Student: The target is DNA-directed RNA polymerase II subunit RPB7 from Dinophyceae.

Target sequence: MFFYLELYNYLLVKPEHCGPGYHEHLQDQLRQKVEGTVQDKAGLVITVAECEAIDKGKLHEGTGLIMVPMRYKALVLNLFKNEVLDAEVTEVNKLGFFCEVGPARIFVSKTLVPEGWSYSEVEVSGAASFVSPDGSATIRRDSAVRVKLVATKQDNDRLQAIGTTKGEFLGPFERA

Starting minibinder: MSKEEFERFRVEAFEELAERFEEVVAGRASYEEWREFARGMIRALSEAEREWERERRRRRRRRRR

Computed backbone of the complex, before any changes:
Amino acid sequence: MFFYLELYNYLLVKPEHCGPGYHEHLQDQLRQKVEGTVQDKAGLVITVAECEAIDKGKLHEGTGLIMVPMRYKALVLNLFKNEVLDAEVTEVNKLGFFCEVGPARIFVSKTLVPEGWSYSEVEVSGAASFVSPDGSATIRRDSAVRVKLVATKQDNDRLQAIGTTKGEFLGPFERA
Amino acid sequence: MSKEEFERFRVEAFEELAERFEEVVAGRASYEEWREFARGMIRALSEAEREWERERRRRRRRRRR
Repeated sequence: MFFYLELYNYLLVKPEHCGPGYHEHLQDQLRQKVEGTVQDKAGLVITVAECEAIDKGKLHEGTGLIMVPMRYKALVLNLFKNEVLDAEVTEVNKLGFFCEVGPARIFVSKTLVPEGWSYSEVEVSGAASFVSPDGSATIRRDSAVRVKLVATKQDNDRLQAIGTTKGEFLGPFERA
Repeated sequence: MSKEEFERFRVEAFEELAERFEEVVAGRASYEEWREFARGMIRALSEAEREWERERRRRRRRRRR
């Protein structure tokens, strides 16, 4: 879930910023570049705690900017197969439903909703849900669901995963 | 601060981070406020780590004398 890691990146810095306040500028620019992004093998960067230049910058050909290699420590969020997470449903359709755990997005295929549940759509509103066989429980927008991760996916923008609600203690629940 | 004290502090800090995150997921707390808490927590952890490393180095120097 949460990890505190040492990470590396490069900044392209304007020569005019190499004076007083240089370190503060580097930190701000680095935060703008990496916070809220997925970094390879590390996960989603939640916050940068501290950073430093590894070496003097080099003139970057073609732009006239200074390339500064950076070392930083950051809190990251990552998702792993077999994690059980509580999430909030954001969208339901015929193919399944989407839910979220903070900044992460999870898809649960219709084949991975609880057994015997059926898809229902209200014609007037277009509201969609999955309903239990006896009608006593539903998965709809804003439902709380407990999901187990069966696969993870990372791209440039977002942590993503495939989840299941098939299993003991999985599926919709009421928050206290 | 000893190594055991630091490790306990680290465990407790991450437990609190996770507890507060559950409130964000439930819609009872702000994600951005949670991020600011996380930044403060990580800064405190970094400072505590440096403190026990400096103390460990002082103890090693004294044993060699």

All structures and binding changes here are computational predictions, not measurements.

The first variant makes binder substitutions L17V, R35E and E49R. L17 rests on target F2 and L75, R35 contacts target E35 and I46, and E49 grazes target K73. What happens?

Tutor: Predicted binding is greatly reduced, and no reliable complex emerges. R35E would turn a salt bridge into facing acids, a plausible cause, though simultaneous substitutions cannot be separated. The starting design remains the parent sequence.

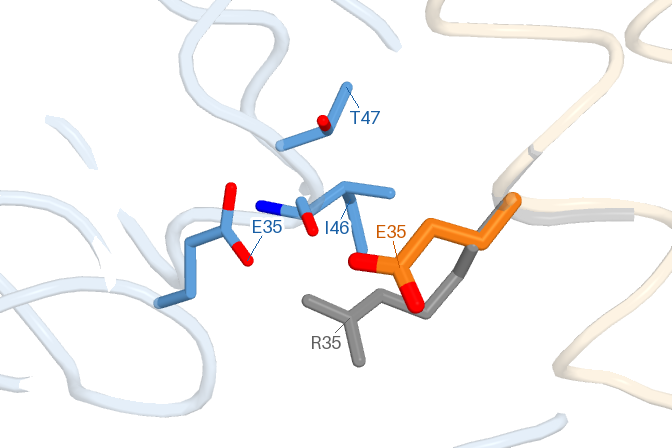
R35E overlaid on the parent pose near target E35, I46 and T47, with the old side chain gray, the new orange and target residues blue. Dashes in these pictures mark polar contacts in a single prediction; the text follows the consensus of the predictions, so the two can differ.

Student: What about L17R, A26G and Y31M? On the target, L17 touches F2 and L75, A26 meets R175, and Y31 lies against P103.

Tutor: Predicted binding is sharply reduced, leaving the binder's placement uncertain. Burying arginine against hydrophobic side chains is probably costly, and glycine may loosen the first helix.

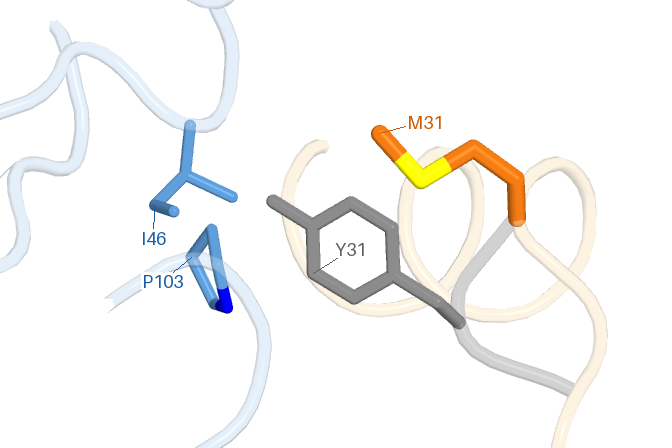
Y31M overlaid on the parent pose, near target I46 and P103.

Student: F14Y and L17E both change first-helix residues that sit against target F2 and L75. How do they fare?

Tutor: They leave predicted binding much reduced, without a dependable pose. Both add polarity where the target likely offers nothing to replace lost water.

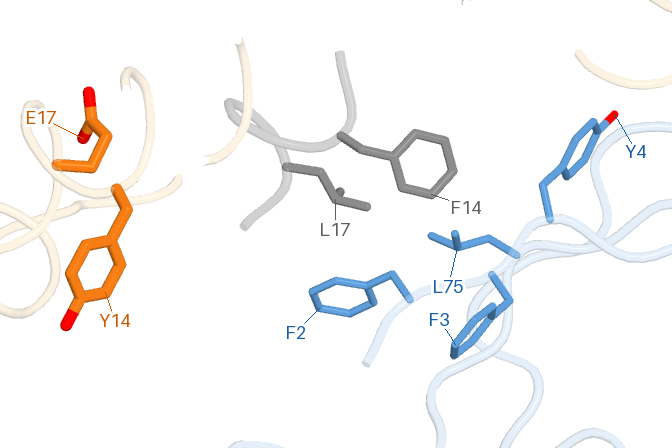
F14Y and L17E overlaid on the parent pose, near target F2, F3, Y4 and L75.

Student: And Y31W, R39H and E49K, in the second helix? Y31 touches target P103, R39 pairs with target E35 and hydrogen-bonds to target T47, and E49 brushes target K73.

Tutor: Predicted binding is strongly reduced, and the model cannot place the binder reliably. Histidine, shorter and mostly neutral, probably cannot maintain the arginine's salt bridge.

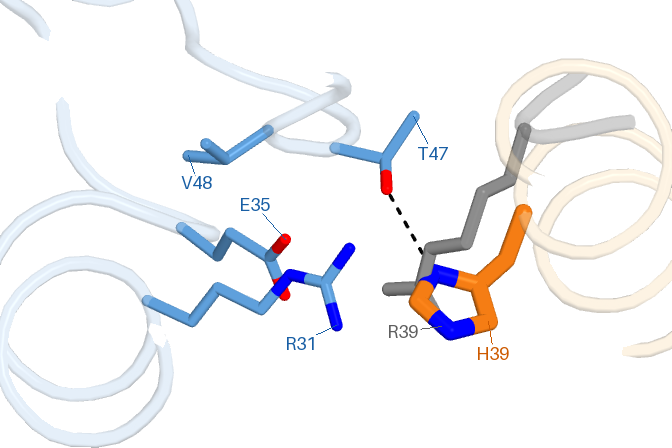
R39H with target R31, E35, T47 and V48.

Student: Next come L17I and R43Q. L17 contacts target F2 and L75, while R43 sits near target R31.

Tutor: Predicted binding is improved, and this variant becomes the parent sequence. I17 keeps both contacts, and Q43 lightly touches target R31 and A49. Binder F14 gains target F3 and Y4, and binder A18 reaches target F2. Relief of repulsion between arginines, better hydrophobic fit, or both may be responsible.

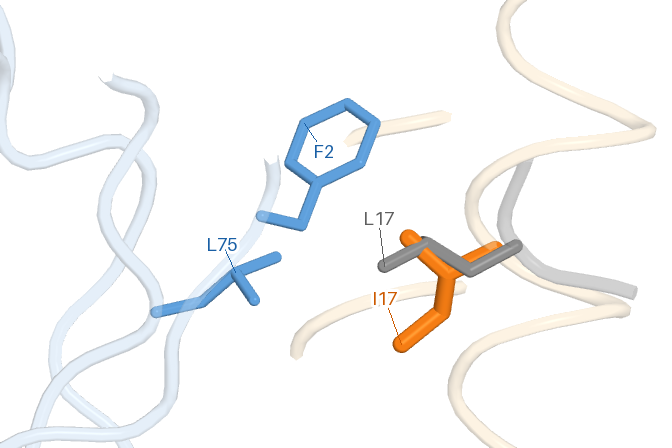
L17I with target F2 and L75.

Student: What follows from I17L, A26K and R39H? On the target, I17 meets F2 and L75, A26 meets R175, and R39 meets R31, E35 and T47.

Tutor: Predicted binding is greatly reduced, and the binder shifts. H39 keeps target T47 but loses the salt bridge, L17 retains only target F2, and K26 scarcely reaches target R175. Binder A18, F21 and V25 also lose contacts, suggesting a generally looser fit.

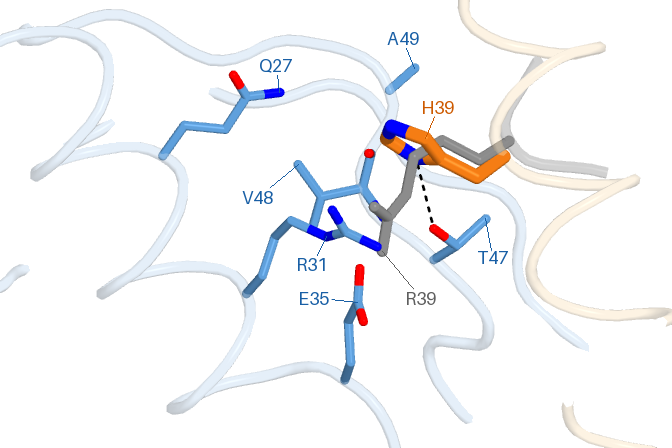
R39H with target R31, E35, T47 and their neighbours.

Student: Consider R10H, F14M and E53K. R10 skims target Y4, F14 covers target F2, F3, Y4 and L75, and E53 has no consistent partner.

Tutor: Here predicted binding is improved, so all three enter the parent sequence. M14 keeps those contacts except target Y4, which H10 skims, and K53 stays free. Binder F21 gains target M1 and binder I42 gains target A74, though other contacts disappear. Flexible methionine may let the helices settle differently, but the contacts give no clear explanation.

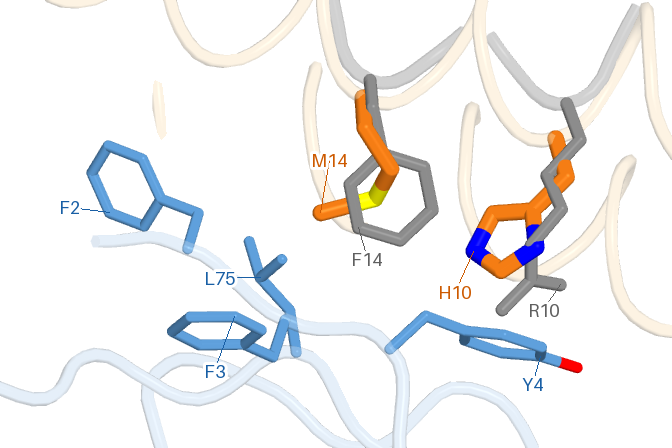
F14M and R10H with target F2, F3, Y4 and L75.

Student: How about M14W and W34L? Both old residues touch target F2 and L75, with M14 also on target F3 and W34 on target I46.

Tutor: Predicted binding is severely reduced, with no trustworthy arrangement. Tryptophan may crowd position 14, while leucine may leave a hollow at 34.

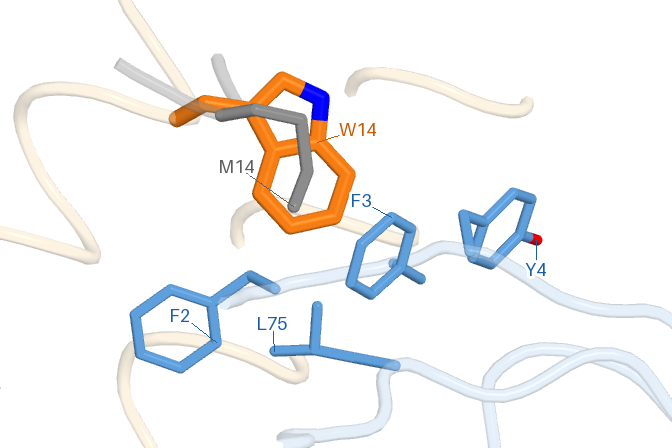
M14W with target F2, F3, Y4 and L75.

Student: And I17L, F21N and E49Q? On the target, I17 contacts F2 and L75, F21 spans M1, F2, V101 and G102, and E49 now bonds with Y4 and K73.

Tutor: The result is much reduced predicted binding and an unresolved pose. Small, polar asparagine probably cannot replace the ring's broad packing, and glutamine lacks the charge for a salt bridge to target K73.

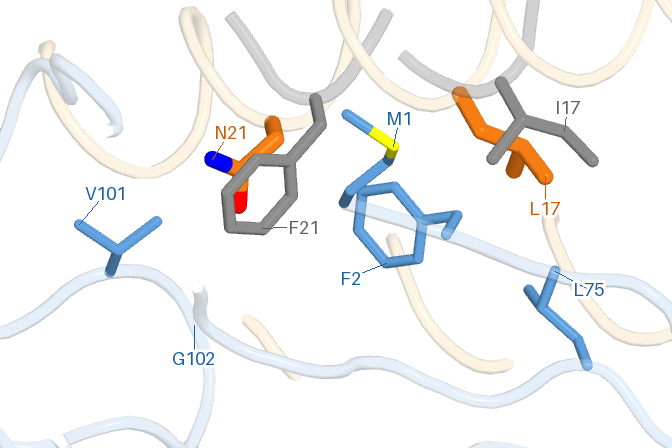
F21N and I17L with target M1, F2, L75, V101 and G102.

Student: Take W34L, R39K and I42K. On the target, W34 touches F2, I46 and L75, R39 pairs with E35, and I42 nestles among Y4, T47, A49, A74 and L75.

Tutor: Predicted binding is heavily reduced, and no convincing complex forms. Lysine at 42 would put a charge in a largely nonpolar pocket, perhaps compounding the loss of tryptophan.

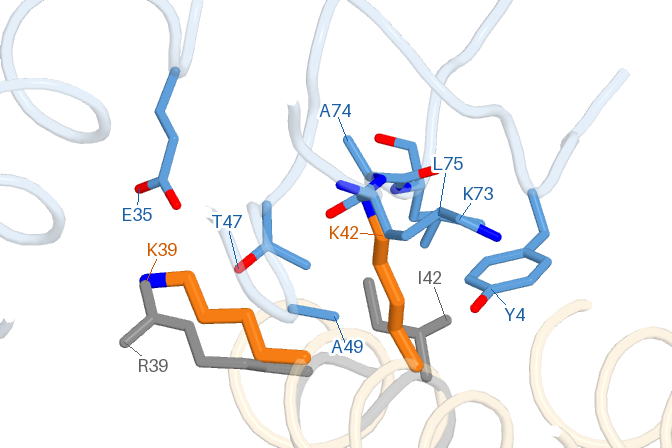
I42K and R39K overlaid on the parent pose, near target Y4, E35, T47, A49 and L75.

Student: What do Y31A, R39M and S46E do? Y31 leans on target G102 and P103, R39 bridges to target E35, and S46 hydrogen-bonds to target E50.

Tutor: They leave predicted binding substantially reduced. A31 has no lasting contact, M39 only grazes target T47, and binder R35 also loses its salt bridge. E46 bonds with target Y4 and K73 but sits beside negatively charged target E50. The losses and that repulsion apparently outweigh the new bonds.

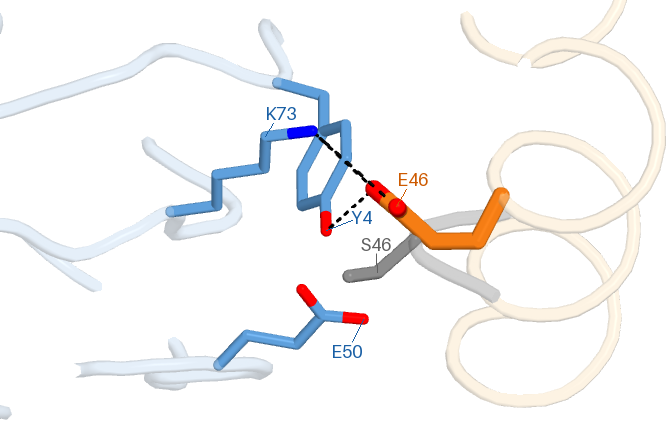
S46E with target Y4, E50 and K73.

Student: And R39W with I42R? R39 bonds with target E35 and T47, while I42 occupies the pocket around target A49 and L75.

Tutor: Predicted binding is again greatly reduced, with placement uncertain. Tryptophan cannot form a salt bridge with target E35, and arginine likely suits the pocket as poorly as lysine.

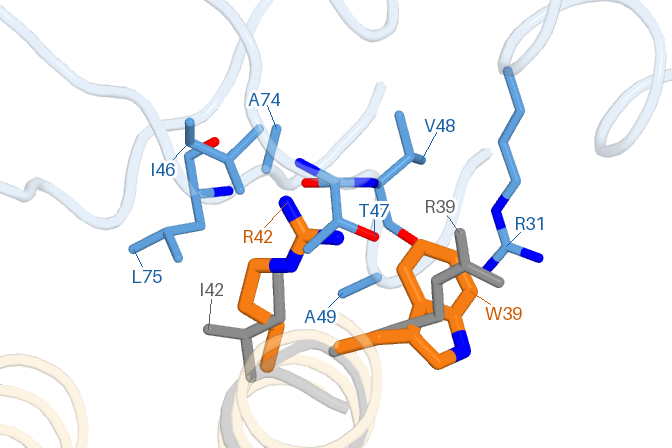
I42R and R39W overlaid on the parent pose, near target R31, T47, A49, A74 and L75.

Student: Next are H10L, Q43E and E49R. H10 brushes target Y4, Q43 hydrogen-bonds to the backbone of target A49, and E49 engages target Y4 and K73.

Tutor: Predicted binding is markedly reduced. L10 rests against target Y4, E43 pairs with target R31, and R49 pairs with target E50, so new salt bridges alone guarantee little. R49 also faces positively charged target K73, and binder S46 loses its hydrogen bond to target E50. These may contribute, but the contacts do not fully explain so large a drop.

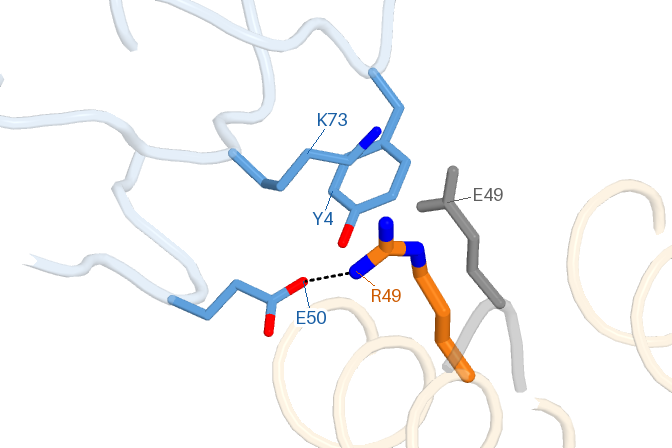
E49R with target Y4, E50 and K73.

Student: What happens with I17F, R28A and R35E? I17 touches target F2 and L75, R28 in the binder's loop skims target A176, and R35 bonds with target E35 and the backbone of target I46.

Tutor: This variant has sharply reduced predicted binding. F17 keeps both partners, but the binder's new E35 loses both bonds and hardly reaches target I46. That charge reversal is again a likely contributor, and the bulkier ring may also disturb the fit.

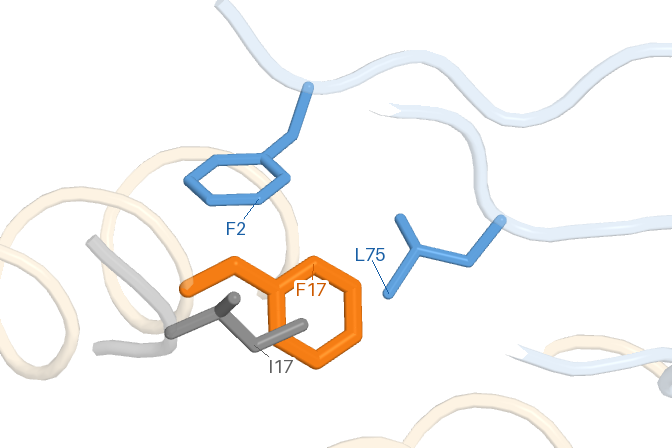
I17F with target F2 and L75.

Student: Consider M14W, Y31I and S46H. M14 contacts target F2, F3 and L75, Y31 covers target G102 and P103, and S46 meets target E50.

Tutor: Predicted binding is strongly reduced, and the pose becomes unreliable. Larger side chains may not fit at 14 and 46, while isoleucine lacks the flat ring that can lie against proline.

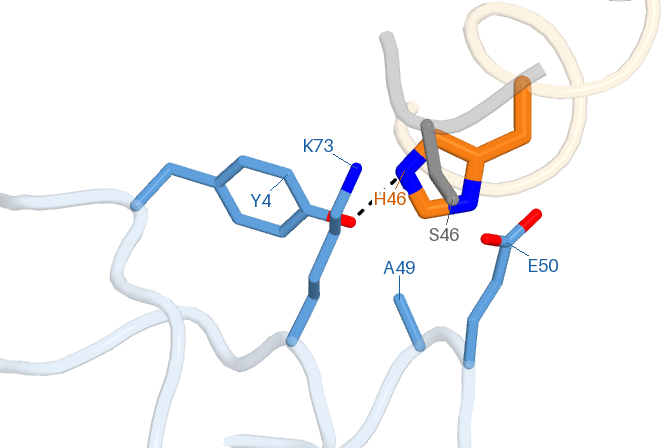
S46H with target Y4, A49, E50 and K73.

Student: How about A38Y, R39W and Q43S? A38 lightly touches target T47 and L75, R39 pairs with target E35, and Q43 bonds with target A49.

Tutor: The outcome is severely reduced predicted binding, without a credible complex. Tyrosine may crowd the space alanine occupies, tryptophan again removes the charge at 39, and serine may be too short to reach the target backbone.

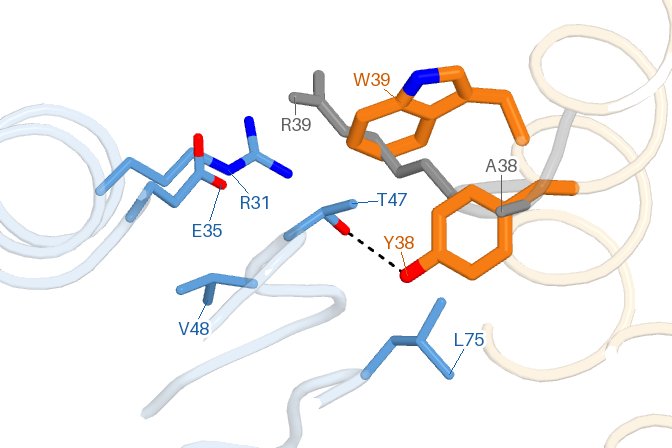
R39W and A38Y with target R31, E35, T47, V48 and L75.

Student: And M41V, S46A and E47A? S46 hydrogen-bonds to target E50, while M41 and E47 have no regular target partner.

Tutor: Predicted binding is improved, and all three join the parent sequence. A46 rests against target E50 without the hydrogen bond, V41 and A47 remain free, and binder K53 approaches like-charged target K73. These contacts do not explain the gain, though alanine's helical preference may steady the second helix.

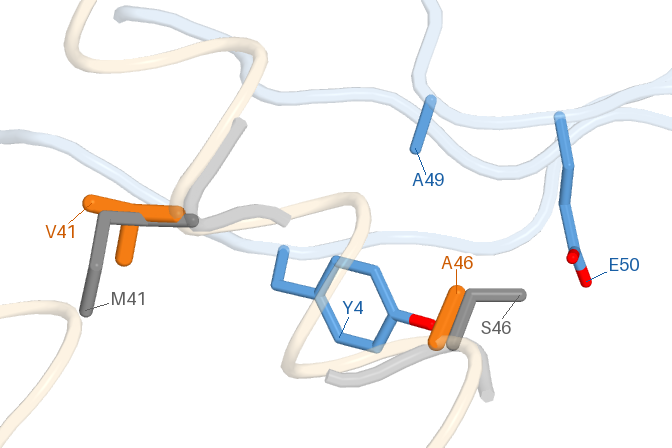
S46A and M41V with target Y4, A49 and E50.

Student: Which design is best overall?

Tutor: That variant, whose predicted binding is greatly improved over the start. It carries R10H, F14M, L17I, M41V, R43Q, S46A, E47A and E53K.

Final minibinder: MSKEEFERFHVEAMEEIAERFEEVVAGRASYEEWREFARGVIQALAAAEREWKRERRRRRRRRRR

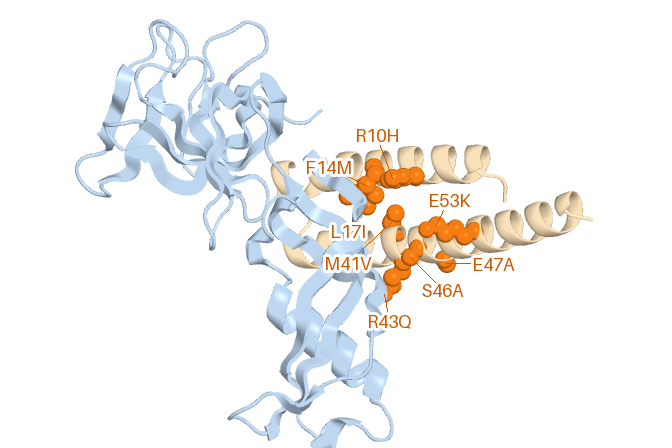
The final complex, with the target pale blue, the binder pale orange and side chains that differ from the start as orange spheres.

Student: What does this target want from a binder?

Tutor: The predictions favor a hydrophobic face over target F2, L75 and their neighbours. On the binder, that means methionine at 14, isoleucine at 17 and 42, and aromatic rings at 21 and 34, with Y31 against target P103.

Around that face, they favor binder arginines at 35 and 39 for target E35, and glutamate at 49 for target Y4 and K73. Neutral glutamine appears to suit position 43, near target R31, and a small side chain suits 46.

Since substitutions always come in groups, each preference is an inference. Still, the predictions argue against charges at 17 or 42, bulky additions at 14, 38 or 46, losing the rings at 21, 31 or 34, and removing or reversing the charges at 35, 39 and 49.